Interviewer: The target is a tetratricopeptide repeat protein from Escherichia coli.

Target sequence: MAEPLLEPAIFISALVNMELKNYTLAVEQFAFVAGISPHFTTAKYNLAKSLRMSKKYDQAIQHFYEYISLMPSSAGSYYNLSLIYERKGLLEDAKKMAQMAYSLSPESETYKKGMKLIFHN

Starting binder: DDDDDDDDDPFTRALRDLIRDARKNKPNDKEKEEYFRKKLREIYNGDHPPPPPPVSFEEWWRAFKRIFFKP

Designer: Every structure and every effect of a sequence change here is computed, not measured.

Interviewer: In P53W/W60F, the binder's loop residue Pro53 starts against the target's Phe40, and Trp60, in helix 3, against the target's Pro8, Phe11, Ile12 and Phe40. Is this mutant a stronger binder?

Designer: No, it's predicted to be weaker than the starting design. Trp53 still meets Phe40, but Phe60 reaches only Pro8 and Ile12. The smaller ring probably spans less of that hydrophobic patch, though either substitution could contribute.

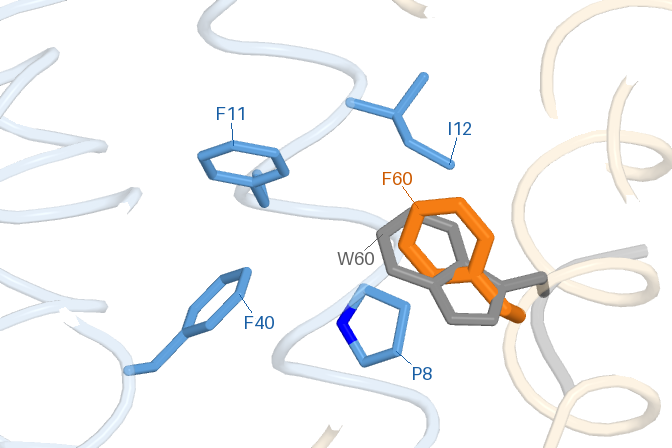
W60F beside the target's Pro8, Phe11, Ile12 and Phe40, with the old side chain gray, the new one orange and target residues blue. Dashes in these pictures mark polar contacts in a single prediction; the text follows the consensus of the predictions, so the two can differ.

Interviewer: Is R16F/I67V harmful or helpful? The binder's Arg16, in helix 1, touches the target's Leu15 and sits near the like-charged Lys49. Its Ile67, in helix 3, touches the target's Ala9 and Ile12.

Designer: Neither, by the prediction. Phe16 lies against the target's Leu15 and Glu19, while Val67 keeps only Ile12. Relief from charge repulsion might offset the lost packing, or both changes might matter little.

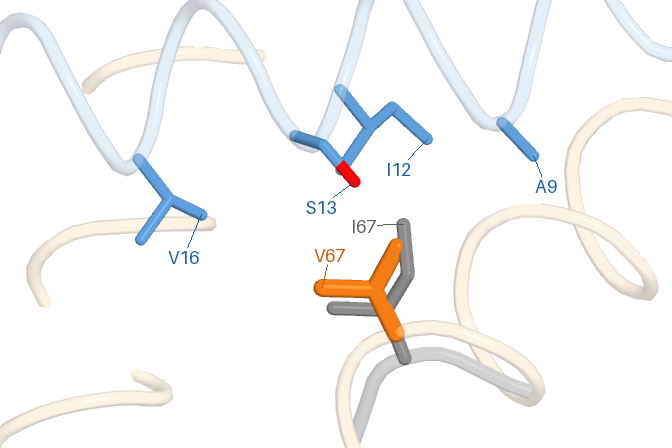
I67V with the target's Ala9, Ile12, Ser13 and Val16.

Interviewer: The binder's Phe64, also in helix 3, rests on the target's Ile12. Is F64V worth making?

Designer: Probably not; binding is predicted to fall sharply. Val64 touches the target's Ala9 instead, the binder shifts, and its Ile19 also loses Ile12. Valine seems too short to replace the ring.

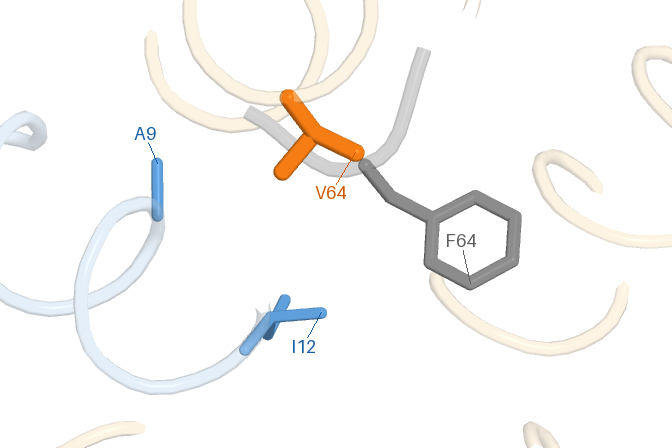
F64V with the target's Ala9 and Ile12.

Interviewer: Is D3A/R20Y bad news for binding? The binder's Asp3, in the acidic opening loop, grazes the target's Tyr23 and Met53. Its Arg20, in helix 1, lies against the target's Glu19 and forms a salt bridge with it.

Designer: Yes, predicted binding suffers badly. Neither new residue keeps a steady hold on the target. I suspect the lost salt bridge, since tyrosine has no positive charge to offer, but the two substitutions aren't separated here.

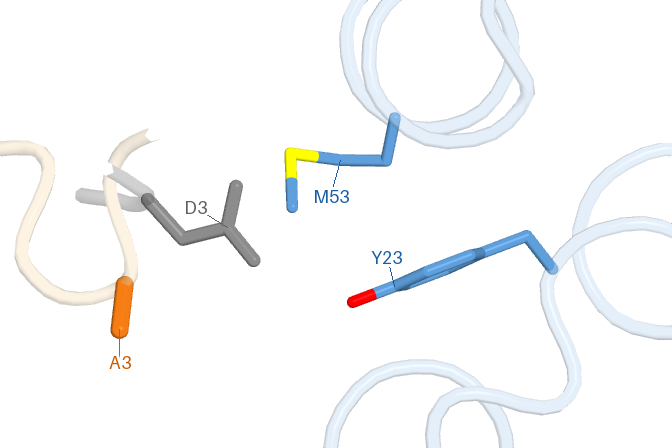
D3A with the target's Tyr23 and Met53.

Interviewer: Back to the binder's Phe64, on the target's Ile12. Does F64T make a stronger binder?

Designer: No, a weaker one in the prediction. Thr64 only brushes the target's Ala9 and Ile12, and the binder's Trp60 loses the target's Phe11 and Phe40. Both small replacements fall short, which suggests bulk matters here. The contacts don't explain why polar threonine costs less than valine.

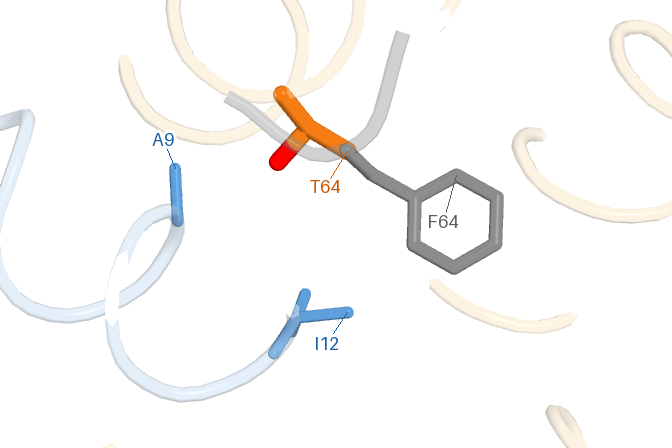
F64T with the target's Ala9 and Ile12, the old binder laid onto the new pose.

Interviewer: I19Y/R23E changes helix 1, where the binder's Ile19 nestles against the target's Ile12 and Leu15, and its Arg23 against the target's Leu20. Harmful or helpful?

Designer: Very harmful, the prediction says. Tyr19 moves to the target's Val16 and Glu19, and Glu23 finds no stable partner. The ring may be too big for isoleucine's place, and a new negative charge near the target's Glu19 could also hurt.

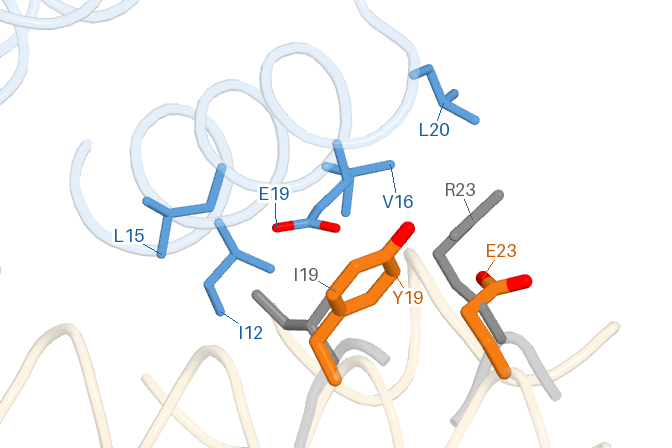
I19Y/R23E with the target's Ile12, Leu15, Val16, Glu19 and Leu20.

Interviewer: What about L15I? The binder's Leu15, in helix 1, contacts the target's Phe11 and Leu15. Is that worthwhile?

Designer: Probably not; a large drop in binding is expected. Ile15 keeps the target's Leu15 but trades Phe11 for Ile12. The binder shifts, with its Ile19 losing the target's Ile12 and its Trp60 losing Pro8. Isoleucine is leucine's size but branches nearer the backbone, so shape is the likely problem.

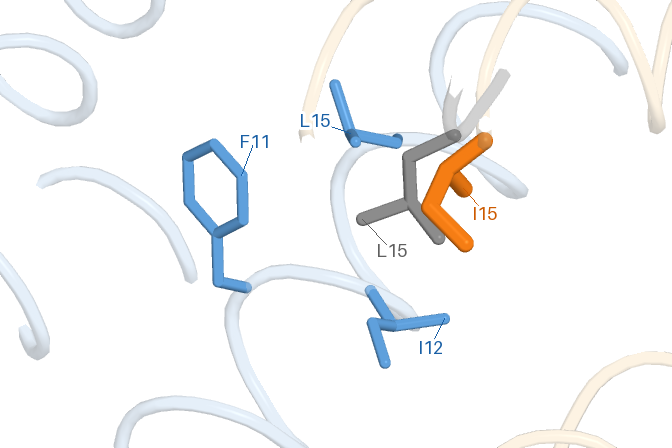
L15I with the target's Phe11, Ile12 and Leu15.

Interviewer: I19V trims the binder's isoleucine that sits on the target's Ile12 and Leu15. Is that bad news?

Designer: Yes, computed binding suffers severely. The mutant has no reliable placement on the target, so I can't describe new contacts. Valine is just one carbon smaller, which suggests that this spot needs to be filled closely.

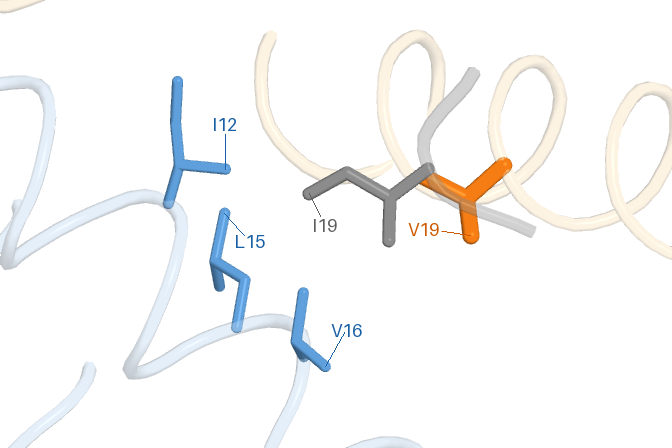
I19V laid onto the earlier design's pose, with the target's Ile12, Leu15 and Val16.

Interviewer: I19M puts a longer, flexible chain in that same binder position, by the target's Ile12 and Leu15. Is it stronger?

Designer: No, it's predicted to be much weaker. Met19 contacts the target's Val16 instead, and the binder's Arg23 comes off the target's Leu20. With smaller, longer and aromatic replacements all faring poorly, I infer that isoleucine's particular shape matters, beyond being hydrophobic.

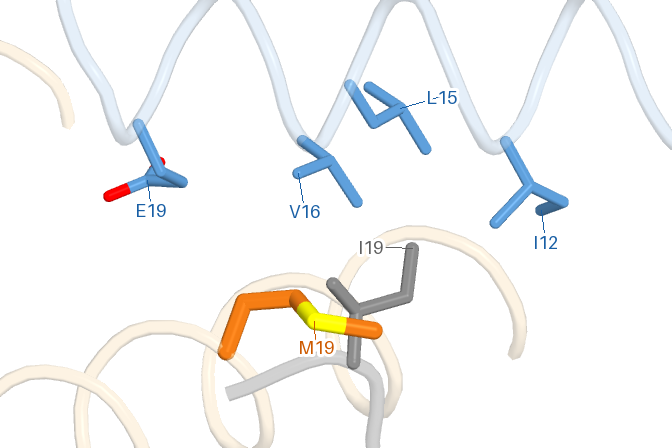
I19M with the target's Ile12, Leu15, Val16 and Glu19.

Interviewer: R20Q/P52A replaces the binder's Arg20, salt-bridged to the target's Glu19, and its loop residue Pro52, which leans on the target's His39. Does that harm or help?

Designer: It appears to harm predicted binding a great deal. Gln20 still touches Glu19 but lacks the charge, and Ala52 loses His39. The binder's Arg23 picks up a salt bridge to Glu19, evidently without making up the difference. Both mutants lacking Arg20 do badly, though each carries another substitution.

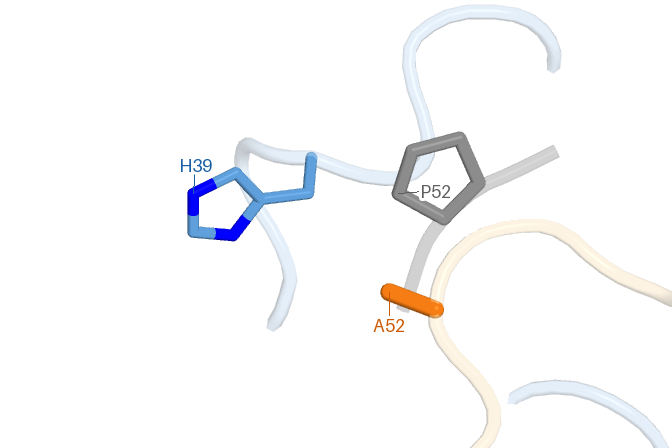
P52A with the target's His39.

Interviewer: P54S/V55S sits in the loop before helix 3. The binder's Pro54 has no lasting target contact, and its Val55 touches the target's Pro8. Worth it?

Designer: Probably, yes. A gain in binding is predicted, and this becomes the running best. Both serines lightly touch the target's Glu7, and Ser55 also grazes Pro8. Small polar residues may suit that acidic neighbor, or losing a proline may let the loop settle. Such faint contacts don't decide it, or say which serine matters.

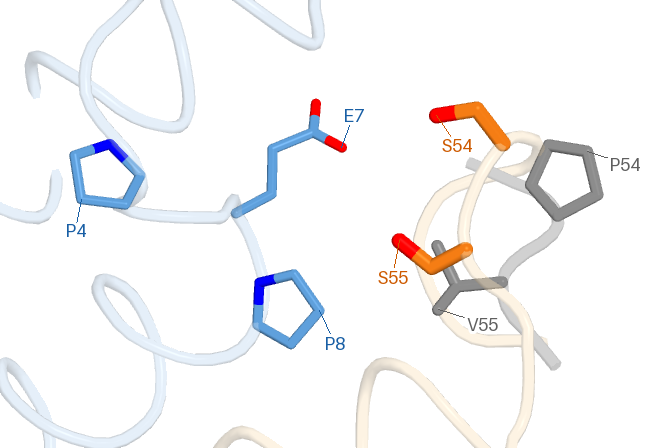
P54S/V55S with the target's Pro4, Glu7 and Pro8.

Interviewer: In the running best, the binder's Thr12, in helix 1, hydrogen-bonds to the target's Asn46. Is T12M bad news?

Designer: Yes, predicted binding falls steeply, and the mutant can't be placed on the target with any certainty. Methionine removes the hydroxyl and adds length, so a lost hydrogen bond and crowding are both plausible causes.

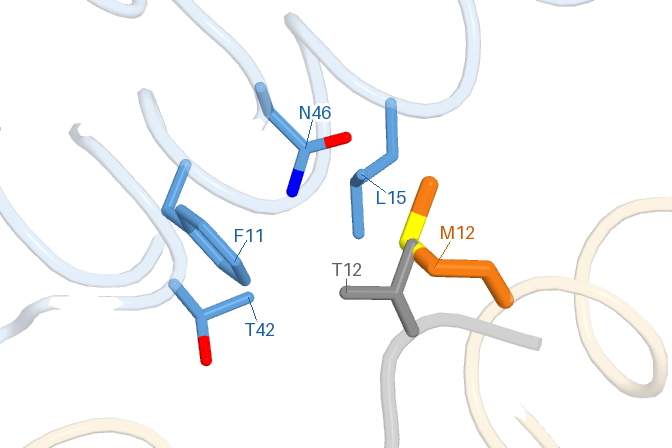
T12M with the target's Phe11, Leu15, Thr42 and Asn46.

Interviewer: The binder's Asp3 just skims the target's Thr110 in the running best. Is D3Q a stronger binder?

Designer: No, it's expected to bind about as well. Gln3 makes no persistent contact, so the charge at this end of the loop seems dispensable. That also points toward R20Y as the trouble in D3A/R20Y, although alanine alone is untested.

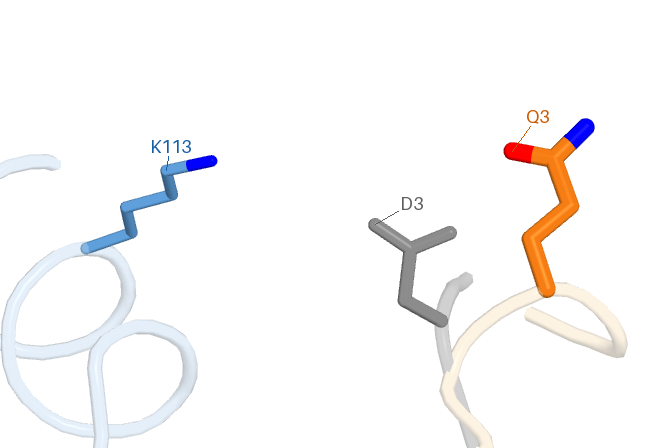
D3Q with the target's Lys113.

Interviewer: The binder's Pro53 now has only a glancing contact with the target's His39. Is P53F harmful or helpful?

Designer: Apparently neither, as modelled. Phe53 merely brushes the target's Glu7, while the binder's Pro51 and Pro52 settle against the target's Phe40 and His39. The ring finds no pocket, which may be why its extra hydrophobic surface earns nothing.

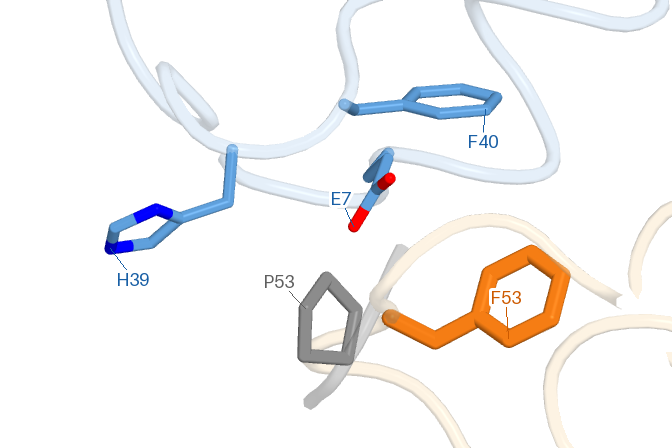
P53F with the target's Glu7, His39 and Phe40.

Interviewer: D3E/D9N alters the binder's Asp3, lightly touching the target's Thr110, and its Asp9, which rests on the target's Thr42. Is it worth having?

Designer: Not for binding; no real change is expected. Glu3 reaches the target's Met53, Asn9 loosens from Thr42, and the binder's Asp8 loses a salt bridge to the target's Lys49. This loop may be flexible enough to trade contacts at little cost.

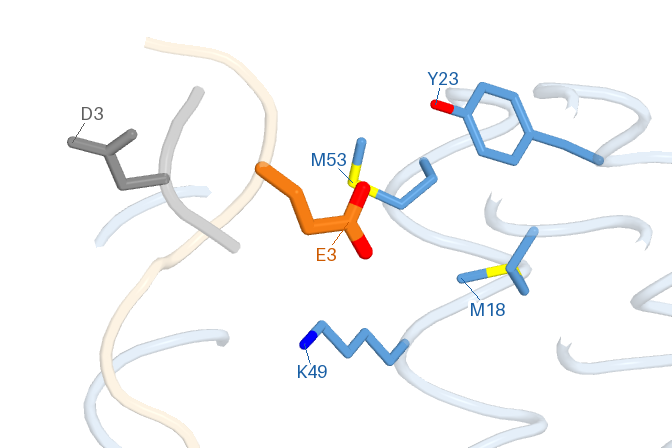
D3E with the target's Met18, Tyr23, Lys49 and Met53, the old binder laid onto the new pose.

Interviewer: The binder's Pro51, in the proline-rich loop, has no consistent target contact in the running best. Is P51A bad news?

Designer: No, good news: predicted binding rises, so P51A joins the two serines in the running best. Ala51 itself only grazes the target's His39 and Phe40. However, the binder's Pro50 now lies on the target's Thr41 and Met71, and its Ser55 hydrogen-bonds to the target's Glu7. A few other contacts go, but freeing the backbone from proline's ring probably lets the loop fit better.

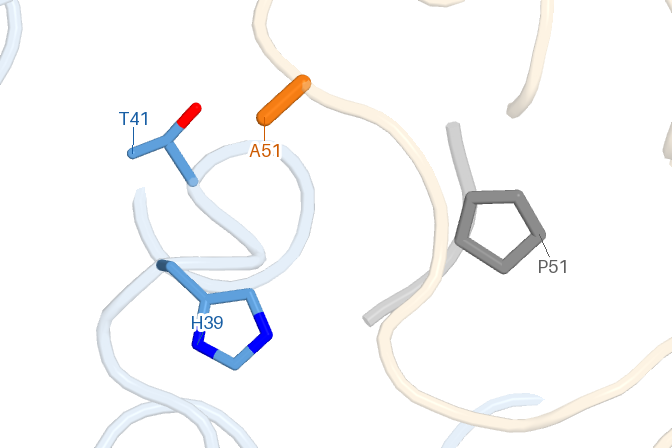
P51A with the target's His39 and Thr41, the old binder laid onto the new pose.

Interviewer: Here the binder's Asp7 has a salt bridge to the target's Lys49, a hydrogen bond to Asn80 and a backbone hydrogen bond with Tyr45. Its Ile67 touches the target's Ile12. Is D7E/I67V stronger?

Designer: No, it's predicted to be weaker. Val67 keeps Ile12, but Glu7 on the binder gives up those polar bonds and only skims the target's Tyr45, Gly76 and Tyr111. The longer side chain probably misplaces the charge. Valine could contribute too, since the binder's Phe68 loses Ile12.

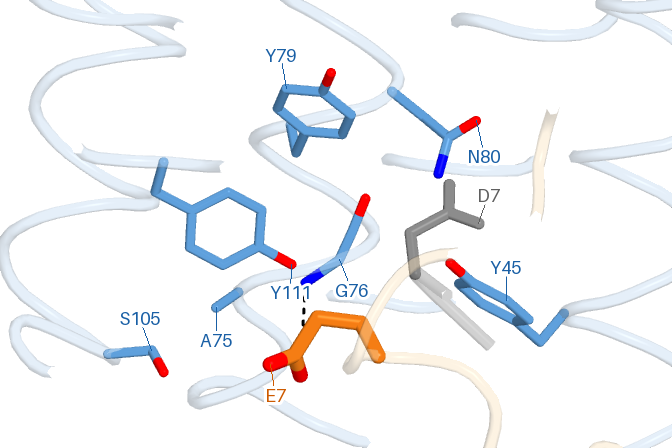
D7E with the target's Tyr45, Ala75, Gly76, Tyr79, Asn80, Ser105 and Tyr111.

Interviewer: And D9N/P53F? In the running best, the binder's Asp9 brushes the target's Thr42, Tyr45 and Asn46, and its Pro53 sits on the target's Phe40. Harmful or helpful?

Designer: Harmful, according to the prediction. Asn9 hydrogen-bonds to Thr42 and Phe53 stays on Phe40, but the binder's Asp7 loses its bonds to the target's Tyr45 and Lys49, and its Asp6 loses the target's Thr110. Those losses may explain the drop. Both substitutions appeared in neutral mutants before P51A, so their effects seem to depend on context.

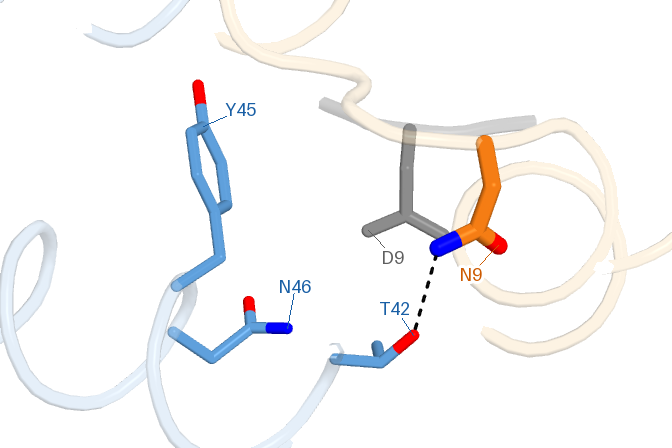
D9N with the target's Thr42, Tyr45 and Asn46.

Interviewer: Which design comes out best overall?

Designer: P51A/P54S/V55S, which has a confidently modelled interface and is predicted to bind better than the start.

Its sequence: DDDDDDDDDPFTRALRDLIRDARKNKPNDKEKEEYFRKKLREIYNGDHPPAPPSSSFEEWWRAFKRIFFKP

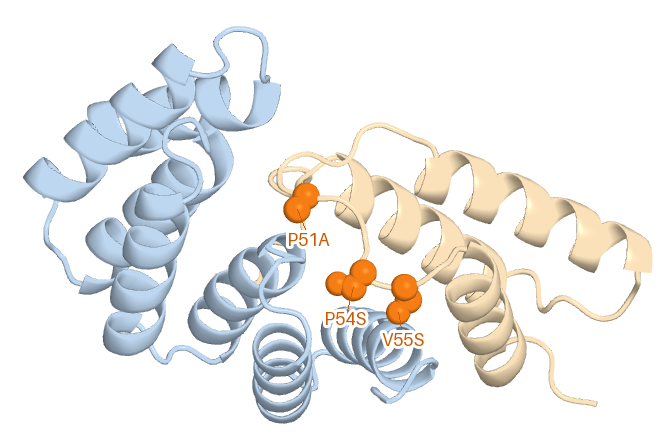
The final complex, with the target pale blue, the binder pale orange and side chains that differ from the start as orange spheres.

Interviewer: So what does this target want from a binder?

Designer: The predictions favor closely fitted hydrophobic side chains over the target's Pro8, Phe11, Ile12, Leu15 and Phe40. On the binder, that means leucine at 15, isoleucine at 19, a bulky phenylalanine at 64 and probably tryptophan at 60. Even similar-looking replacements at 15 and 19 are best avoided, as are small residues at 64.

Around that core, they favor the binder's short, polar Thr12 for the target's Asn46. With less certainty, they favor its positive Arg20 for the target's Glu19 and its short, acidic Asp7 for the target's Lys49 and Asn80.

The predicted gains come from the binder's proline-rich loop: alanine at 51, and serines at 54 and 55 that end up hydrogen-bonded to the target's Glu7. Aromatic rings at binder position 53 bring no predicted benefit, and position 3 seems to matter little.